# Shaping a minibinder against a RiboL-PSP-HEPN domain protein

The binder covers a mostly helical surface of a RiboL-PSP-HEPN domain-containing protein from Alphaproteobacteria. Hydrophobic side chains dominate this surface, with serines among them and a few charges nearby. The 77-residue minibinder meets it with its first two helices and the loop between them.

Target sequence: MISADLLQTYHSQLDGLKEVVRASAERSTIEPPDALFYENQNVFIKSYLVSACSILEAFIQDIASEYMLSIQGRINSANLPHNFVAWVAGHEKSTSEFKPFVGAKIRKDISDMISPNYWKTMKAFERIGIDISKPEVVAFKDYVVSIVEKRNKIVHHNDEASDLSFNDIIDAIDQFRAYTQCVFNAVVADPHLGGAT

Starting binder: SFEEKLDEIADFLLEILPKQDEKFIASFIKNNFGFILLIGLDKAKSEEEKEENRKIYEEKLDEALEKLKEMKKKKAQ

Predicted starting complex, target first:
């Protein structure tokens, strides 16, 4: 089952990153300023934004993997006939087999689709059967897309991030903290995960 | 200097993040060192200077990661 400890792990990492960003901002503005931070603010801002997105990506990968493991275990326990599942799924041209249905390769496919980008996240969860597009999650959509696009420009196009401040990174961390809570709530509330039906 | 900046960043991160797990702190060190290296390579005036900066980067990264390991051992005691 998916535990709140999973979410707490990533919230702890976001809180640690926030602490680093605050310390960097303080050192850049004290009298006299710490030359390392004052002279290289954009380098640290880029590093911290990339780190925030990596924490978000790791959270999405972890919760999706835990959900898939739970569903795979339920499929295996149900001992479903391979041919019946293939027929119902519309894959009647698959090779006929008189064995239980096994979904082992599904985990690898979803891992390859994981991205902190909201649309890719939503599509990944849709593939595994969870609708995360609840209003409280969707409220973060435009912000998350914008931040992840900025990260992509930094990584792939050598964007200088001159339009970002340490406070902007703190805001991103706070938004990601709330966003991950909302995504977690949407996943754990899904009736397929609960098993109690 | 390039070398001095790497030492300062490592010490800063180890000072601020001692309670985080080793893997998480290591990722911060690697990420920050990577951005500093890119600056060092971009400002280098020769291929010889670029190669020297890569060598310093690798040595300092190994040193910082060993400091992290030793810090975590002492906390476990």
């Amino acid at each position: 089952m998916i535990s709140a400890d999973l979410l707490q792990t990533y919230h702890s990492q976001l809180d640690g990153l926030k602490e680093v960003v605050r310390a960097s901002a303080e050192r850049s503005t004290i009298e006299p300023p710490d030359a390392l931070f004052y002279e290289n603010q954009n380098v640290f801002i880029k590093s911290y934004l990339v780190s925030a997105c990596s924490i978000l990506e790791a959270f999405i990968q972890d919760i999706a993997s835990e959900y898939m493991l739970s569903i795979q275990g339920r499929i295996n326990s149900a001992n479903l006939p391979h041919n019946f599942v293939a027929w119902v799924a519309g894959h009647e041209k698959s090779t006929s087999e008189f064995k239980p249905f096994v979904g082992a390769k599904i985990r690898k496919d979803i891992s390859d689709m994981i991205s902190p980008n909201y649309w890719k996240t939503m599509k990944a969860f849709e593939r595994i059967g969870i609708d995360i597009s609840k209003p409280e999650v969707v409220a973060f959509k435009d912000y998350v897309v914008s931040i992840v696009e900025k990260r992509n420009k930094i990584v792939h196009h050598n964007d200088e991030a001159s339009d970002l401040s340490f406070n902007d990174i703190i805001d991103a961390i706070d938004q990601f903290r709330a966003y991950t809570q909302c995504v977690f709530n949407a996943v754990v509330a899904d009736p397929h995960l609960g098993g109690a039906t | 200097s390039f070398e001095e900046k790497l030492d300062e960043i490592a010490d800063f991160l180890l000072e601020i993040l001692p309670k985080q797990d080793e893997k998480f702190i290591a990722s911060f060190i690697k990420n920050n060192f990577g951005f500093i290296l890119l600056i060092g390579l971009d400002k280098a005036k020769s291929e010889e200077e670029k190669e020297e900066n890569r060598k310093i980067y690798e040595e300092k990264l190994d040193e910082a990661l060993e400091k992290l390991k030793e810090m975590k051992k002492k906390k476990a005691q």

All structures and binding outcomes here are computational estimates, and none has been measured. Each design is compared with its parent, the best design so far.

## The surface around target S47

The first design combines N32V and I36Y in binder helix 2, and is predicted to be strongly beneficial. V32 trades a hydrogen bond to target S47 for packing against target F44 and S47. Y36 keeps the contact with target V43 and also reaches target N40. Broader packing may explain the gain, though neither change is tested alone. This design becomes the parent.

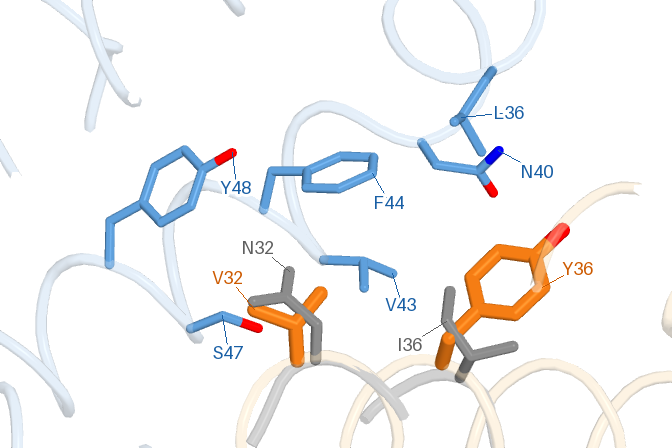
N32V and I36Y, with old side chains in gray, new ones in orange, and target residues including N40, V43, F44 and S47 in blue. In every panel, a dashed line is a polar contact in that particular model; the description keeps to bonds found in a majority of the models.

With F24I and V32N, predicted binding is improved. The smaller I24 still touches target Q13 but leaves target I55, which binder F28 now contacts. The restored N32 hydrogen-bonds to target S47 while resting against target F44, so it plausibly suits this partly polar spot. Both changes carry forward, alongside Y36.

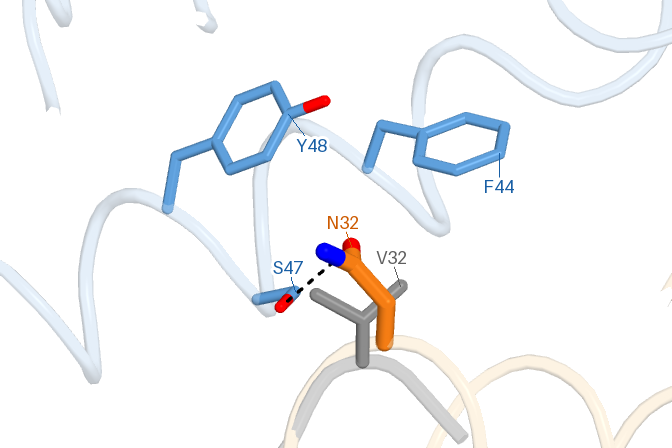
V32N beside target F44, S47 and Y48.

## Helix 1 and the edges of the site

F12Y with I24S ranks far worse. In the parent, binder F12 lies against target V20, A23, S24, R27 and F37. Tyrosine hydrogen-bonds to target S24 but gives up most of that packing, and the salt bridge from binder E15 to target R27 disappears. Binder S24 only grazes target Q13. The new polar bonds seem a poor exchange for hydrophobic contact.

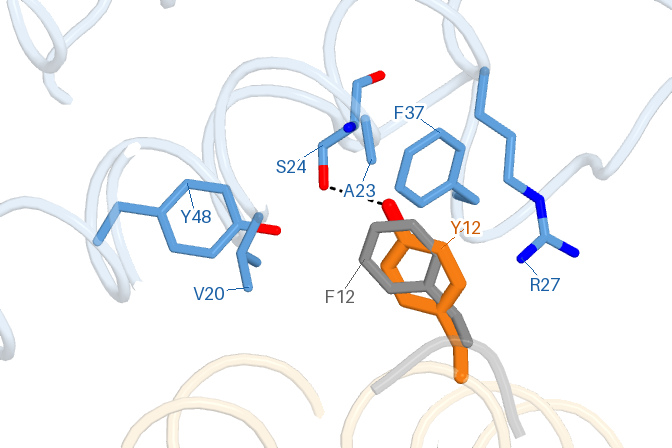
F12Y among target V20, A23, S24, R27 and F37.

The predicted effect of K5S and D42K is positive. Shortening binder residue 5 nearly removes its contact with target L36, which binder E8 now touches. In helix 2, D42 has no stable partner, whereas K42 forms a salt bridge with target E160. Charge complementarity is a plausible cause, although the changes are not separated. This pair is kept in the new parent.

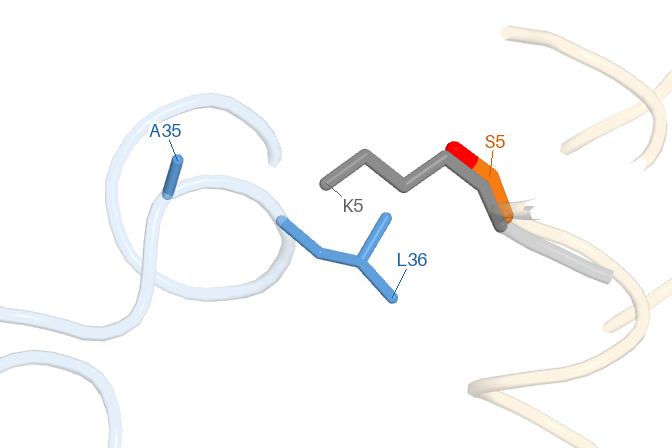
K5S near target A35 and L36.

## The connecting loop and helix 2

Q20H with N31H is predicted to impair binding severely. In the binder loop, H20 replaces a hydrogen bond to the target S12 backbone with one to target E19, and touches target G16. H31 shifts its hydrogen bonding from target S51 to S47 and leans on target V50 and S51. Binder F28 loses target I55, but the contacts do not clearly explain so large a drop.

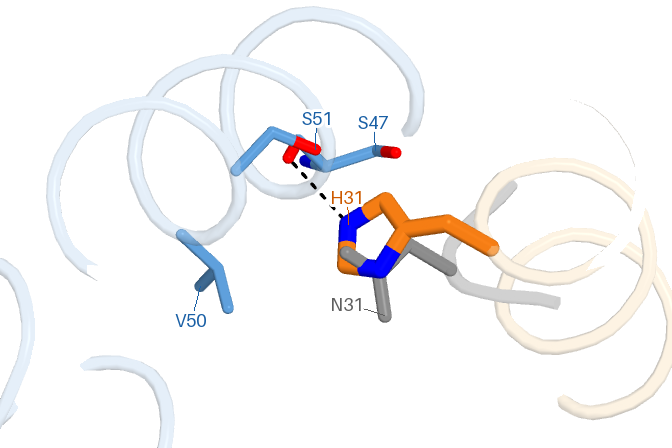
N31H beside target S47, V50 and S51.

I24F with F28V is predicted to be neutral, and the parent stays. Binder F28 spans target L17, S51 and I55, whereas valine only brushes target S47 and S51. Meanwhile, F24 reaches target I55, so one ring may make up for the loss of the other.

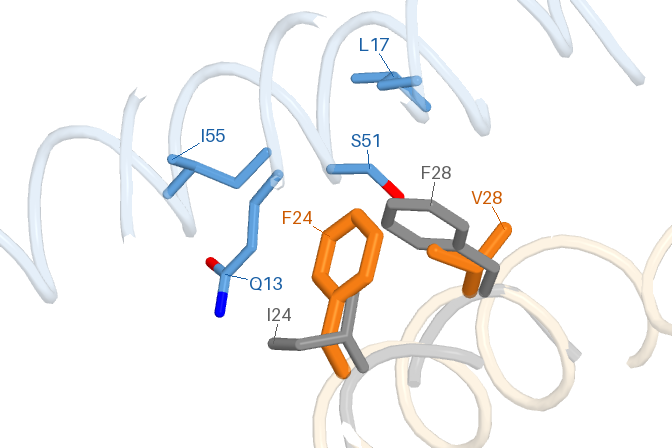
F28V and I24F with target Q13, L17, S51 and I55.

Pairing I16L with F28D sharply reduces predicted binding. L16 keeps target V20 but loses target E19 and A23. D28 hydrogen-bonds to target S51 and touches target Y48, abandoning target L17 and I55. A charge probably sits poorly in this hydrophobic patch, and thinner packing along binder helix 1 may add to the cost.

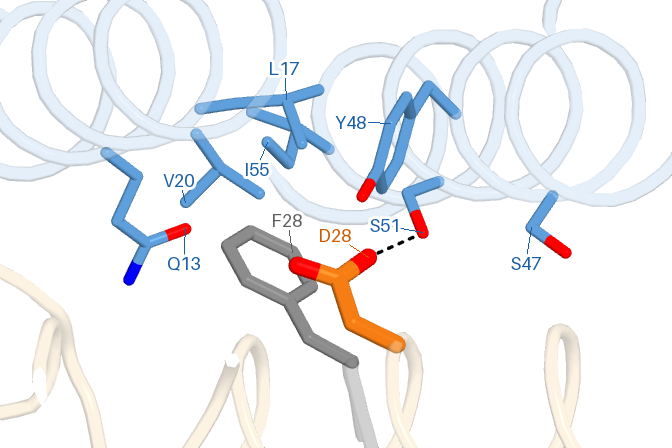
F28D among target L17, Y48, S51 and I55.

F28V with K75L ranks far worse. V28 contacts target Y48 and makes a backbone hydrogen bond with target S47, but loses the ring's partners. Binder position 75, in helix 3, has no lasting target contact either way. Although binder I24 now reaches target L17 and I55, the contrast with the neutral F24/V28 design suggests that this patch favors aromatic bulk.

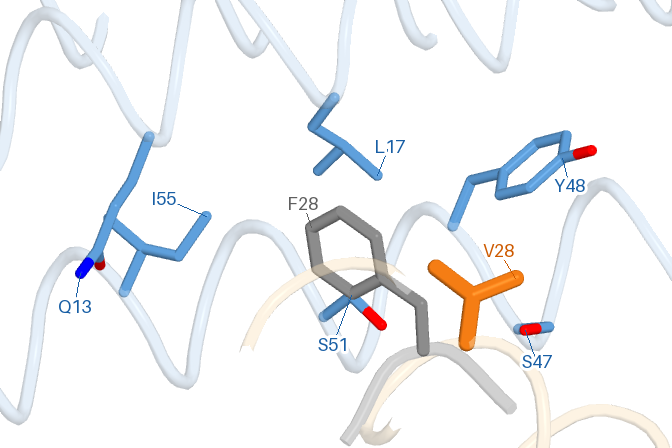
F28V with target L17, S47, Y48, S51 and I55.

## The patches around target V20 and V50

F12H and L17Y together are predicted to be deleterious. H12 hydrogen-bonds to target S24 and R27 and keeps target A23 and F37, but loses target V20. Binder Y17 gives up leucine's contacts with target G16 and V20. Salt bridges form from binder E8 to target R27 and from binder K19 to target E19, while that of binder E15 breaks. They apparently cannot offset the lost packing.

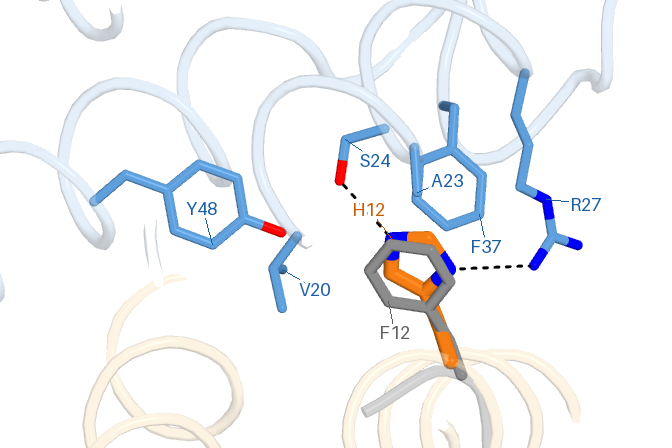
F12H among target V20, A23, S24, R27 and F37.

For I16V with F35Y, the predicted effect is strongly negative. V16 retains the same target partners as isoleucine. Y35 keeps target S47 and V50 but loses target K46 and I154, and binder F28 and N32 also shed packing. The added hydroxyl may disturb how helix 2 sits, though the smaller valine could contribute.

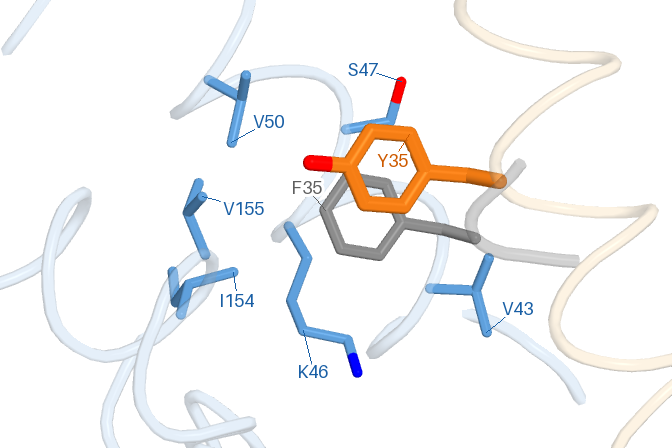
F35Y near target K46, S47, V50 and I154.

The design carrying I9V and L17F ranks far worse. In the parent, binder I9 touches target L36 and F44, and binder L17 lies over target G16 and V20. The variant cannot be placed reliably on the target, so there are no new contacts to explain the result.

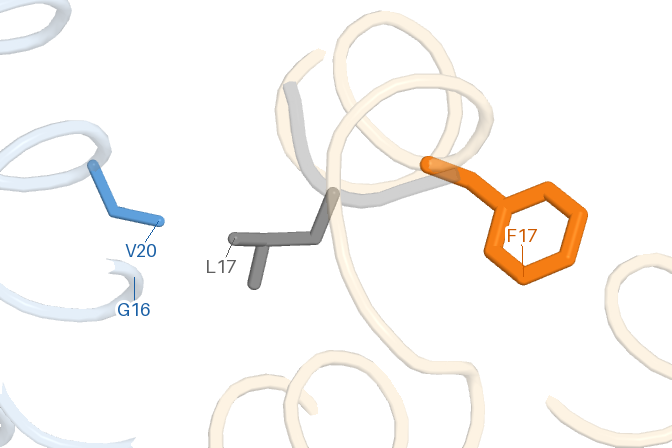
Binder change L17F with target G16 and V20.

N32P with F35N is predicted to be highly deleterious. Proline still touches target F44 and S47 but loses asparagine's hydrogen bonds, and it tends to distort helices. N35 hydrogen-bonds to target S47 at the expense of the ring's packing, including that with target V50 and I154. Either change could account for the drop.

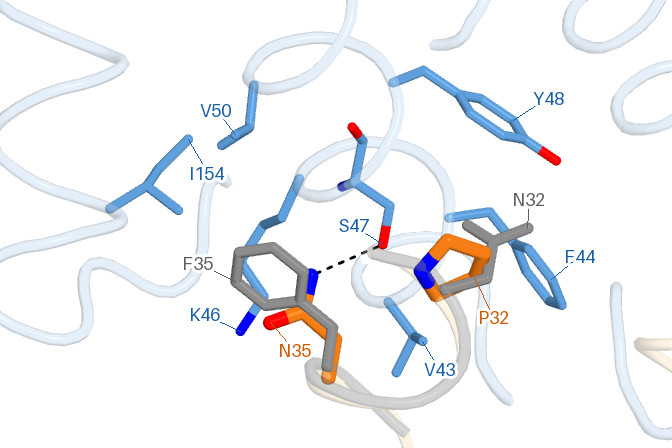
F35N and N32P with target F44, K46, S47, V50 and I154.

## Aromatic positions across the interface

Predicted binding is reduced by I24F with Y57F. F24 adds target I55 to its contact with target Q13, but binder F28 loses that same isoleucine and binder N32 leaves target F44. Binder position 57 has no steady partner on the target before or after. Rings at both 24 and 28 may compete for space, though an effect of Y57F on the binder's fold cannot be excluded.

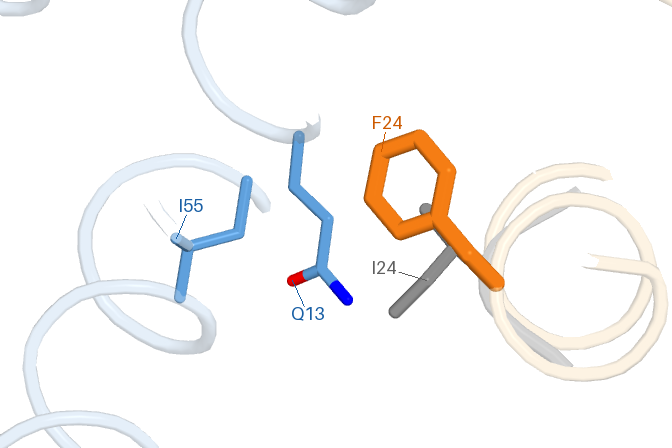
I24F beside target Q13 and I55.

F12W with N32T is predicted to impair binding greatly. Tryptophan keeps all of phenylalanine's partners and adds target Y48, yet binder L13, E15 and I16 lose their contacts with target V20, R27 and E19, respectively. T32 keeps target F44 and a hydrogen bond to target S47, but not the backbone bond. The larger ring may gain contact at its neighbors' expense.

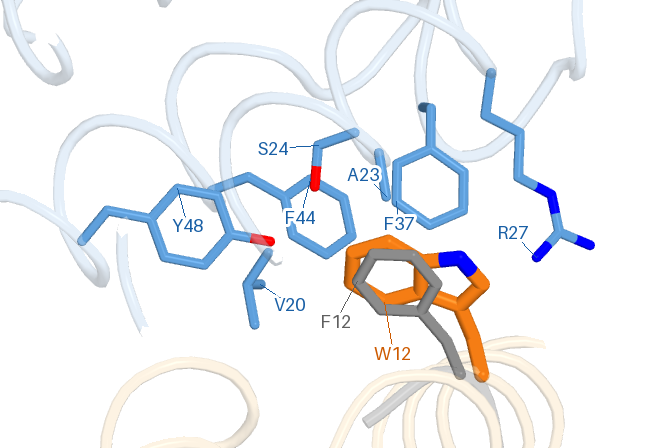
F12W among target V20, A23, R27, F37 and Y48.

S5Q with F28H ranks worse. Glutamine restores packing between binder position 5 and target L36. Histidine keeps target L17 but not target S51 or I55, and binder N32 loses target F44. A smaller, more polar ring seems an incomplete substitute for phenylalanine.

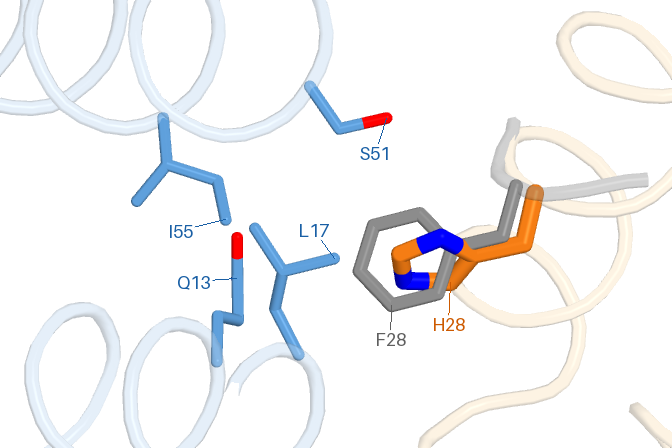
F28H with target Q13, L17, S51 and I55.

Q20T and F35W have a strongly negative predicted effect. The parent's Q20 hydrogen-bonds to the target S12 backbone, and its F35 fits against target K46, S47, V50 and I154. No dependable arrangement emerges for this complex, so crowding by tryptophan remains only a guess.

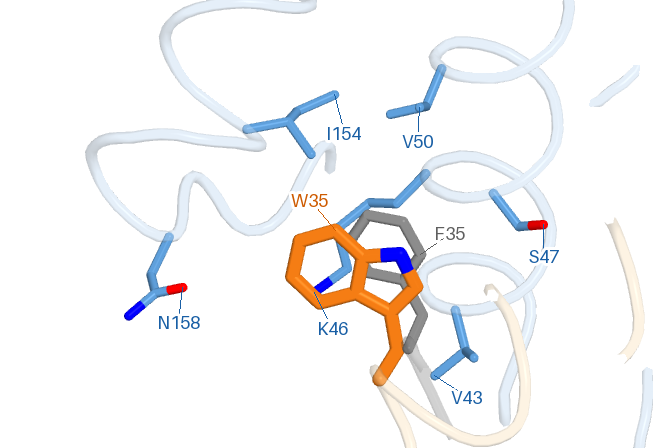
F35W near target K46, S47, V50 and I154.

## The interface as a whole

The best design is the fourth, which ranks far better than the start and differs from it by K5S, F24I, I36Y and D42K. Its interface is predicted with confidence.

Final binder: SFEESLDEIADFLLEILPKQDEKIIASFIKNNFGFYLLIGLKKAKSEEEKEENRKIYEEKLDEALEKLKEMKKKKAQ

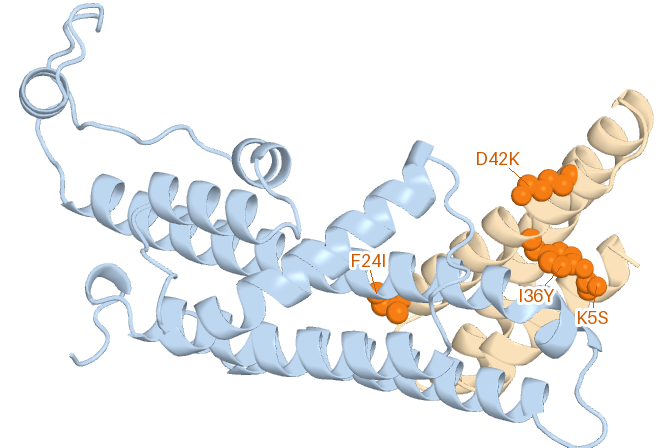
The final complex, with the target in pale blue, the binder in pale orange and side chains that differ from the start as orange spheres.

The predictions favor phenylalanine at three binder positions: 12 against target V20, A23 and F37; 28 against target L17 and I55; and 35 against target V50 and I154. Aliphatic side chains at binder positions 9, 16, 17 and 24 fill in around these rings, and binder Y36 covers target L36 and V43.

The favored polar residues have specific partners. Binder Q20, N31 and N32 hydrogen-bond to target S12, S51 and S47, respectively, while binder E15 and K42 pair with target R27 and E160.

Because the changes come in pairs, rules for single positions remain inferences. Still, the predictions argue against polar or larger replacements at binder positions 12 and 35, aromatics at 17, proline at 32, and a charge at 28. A small residue at 28 appears tolerable only with a ring at 24. Above all, they favor preserving the hydrophobic packing of the three phenylalanines over trading it for extra hydrogen bonds.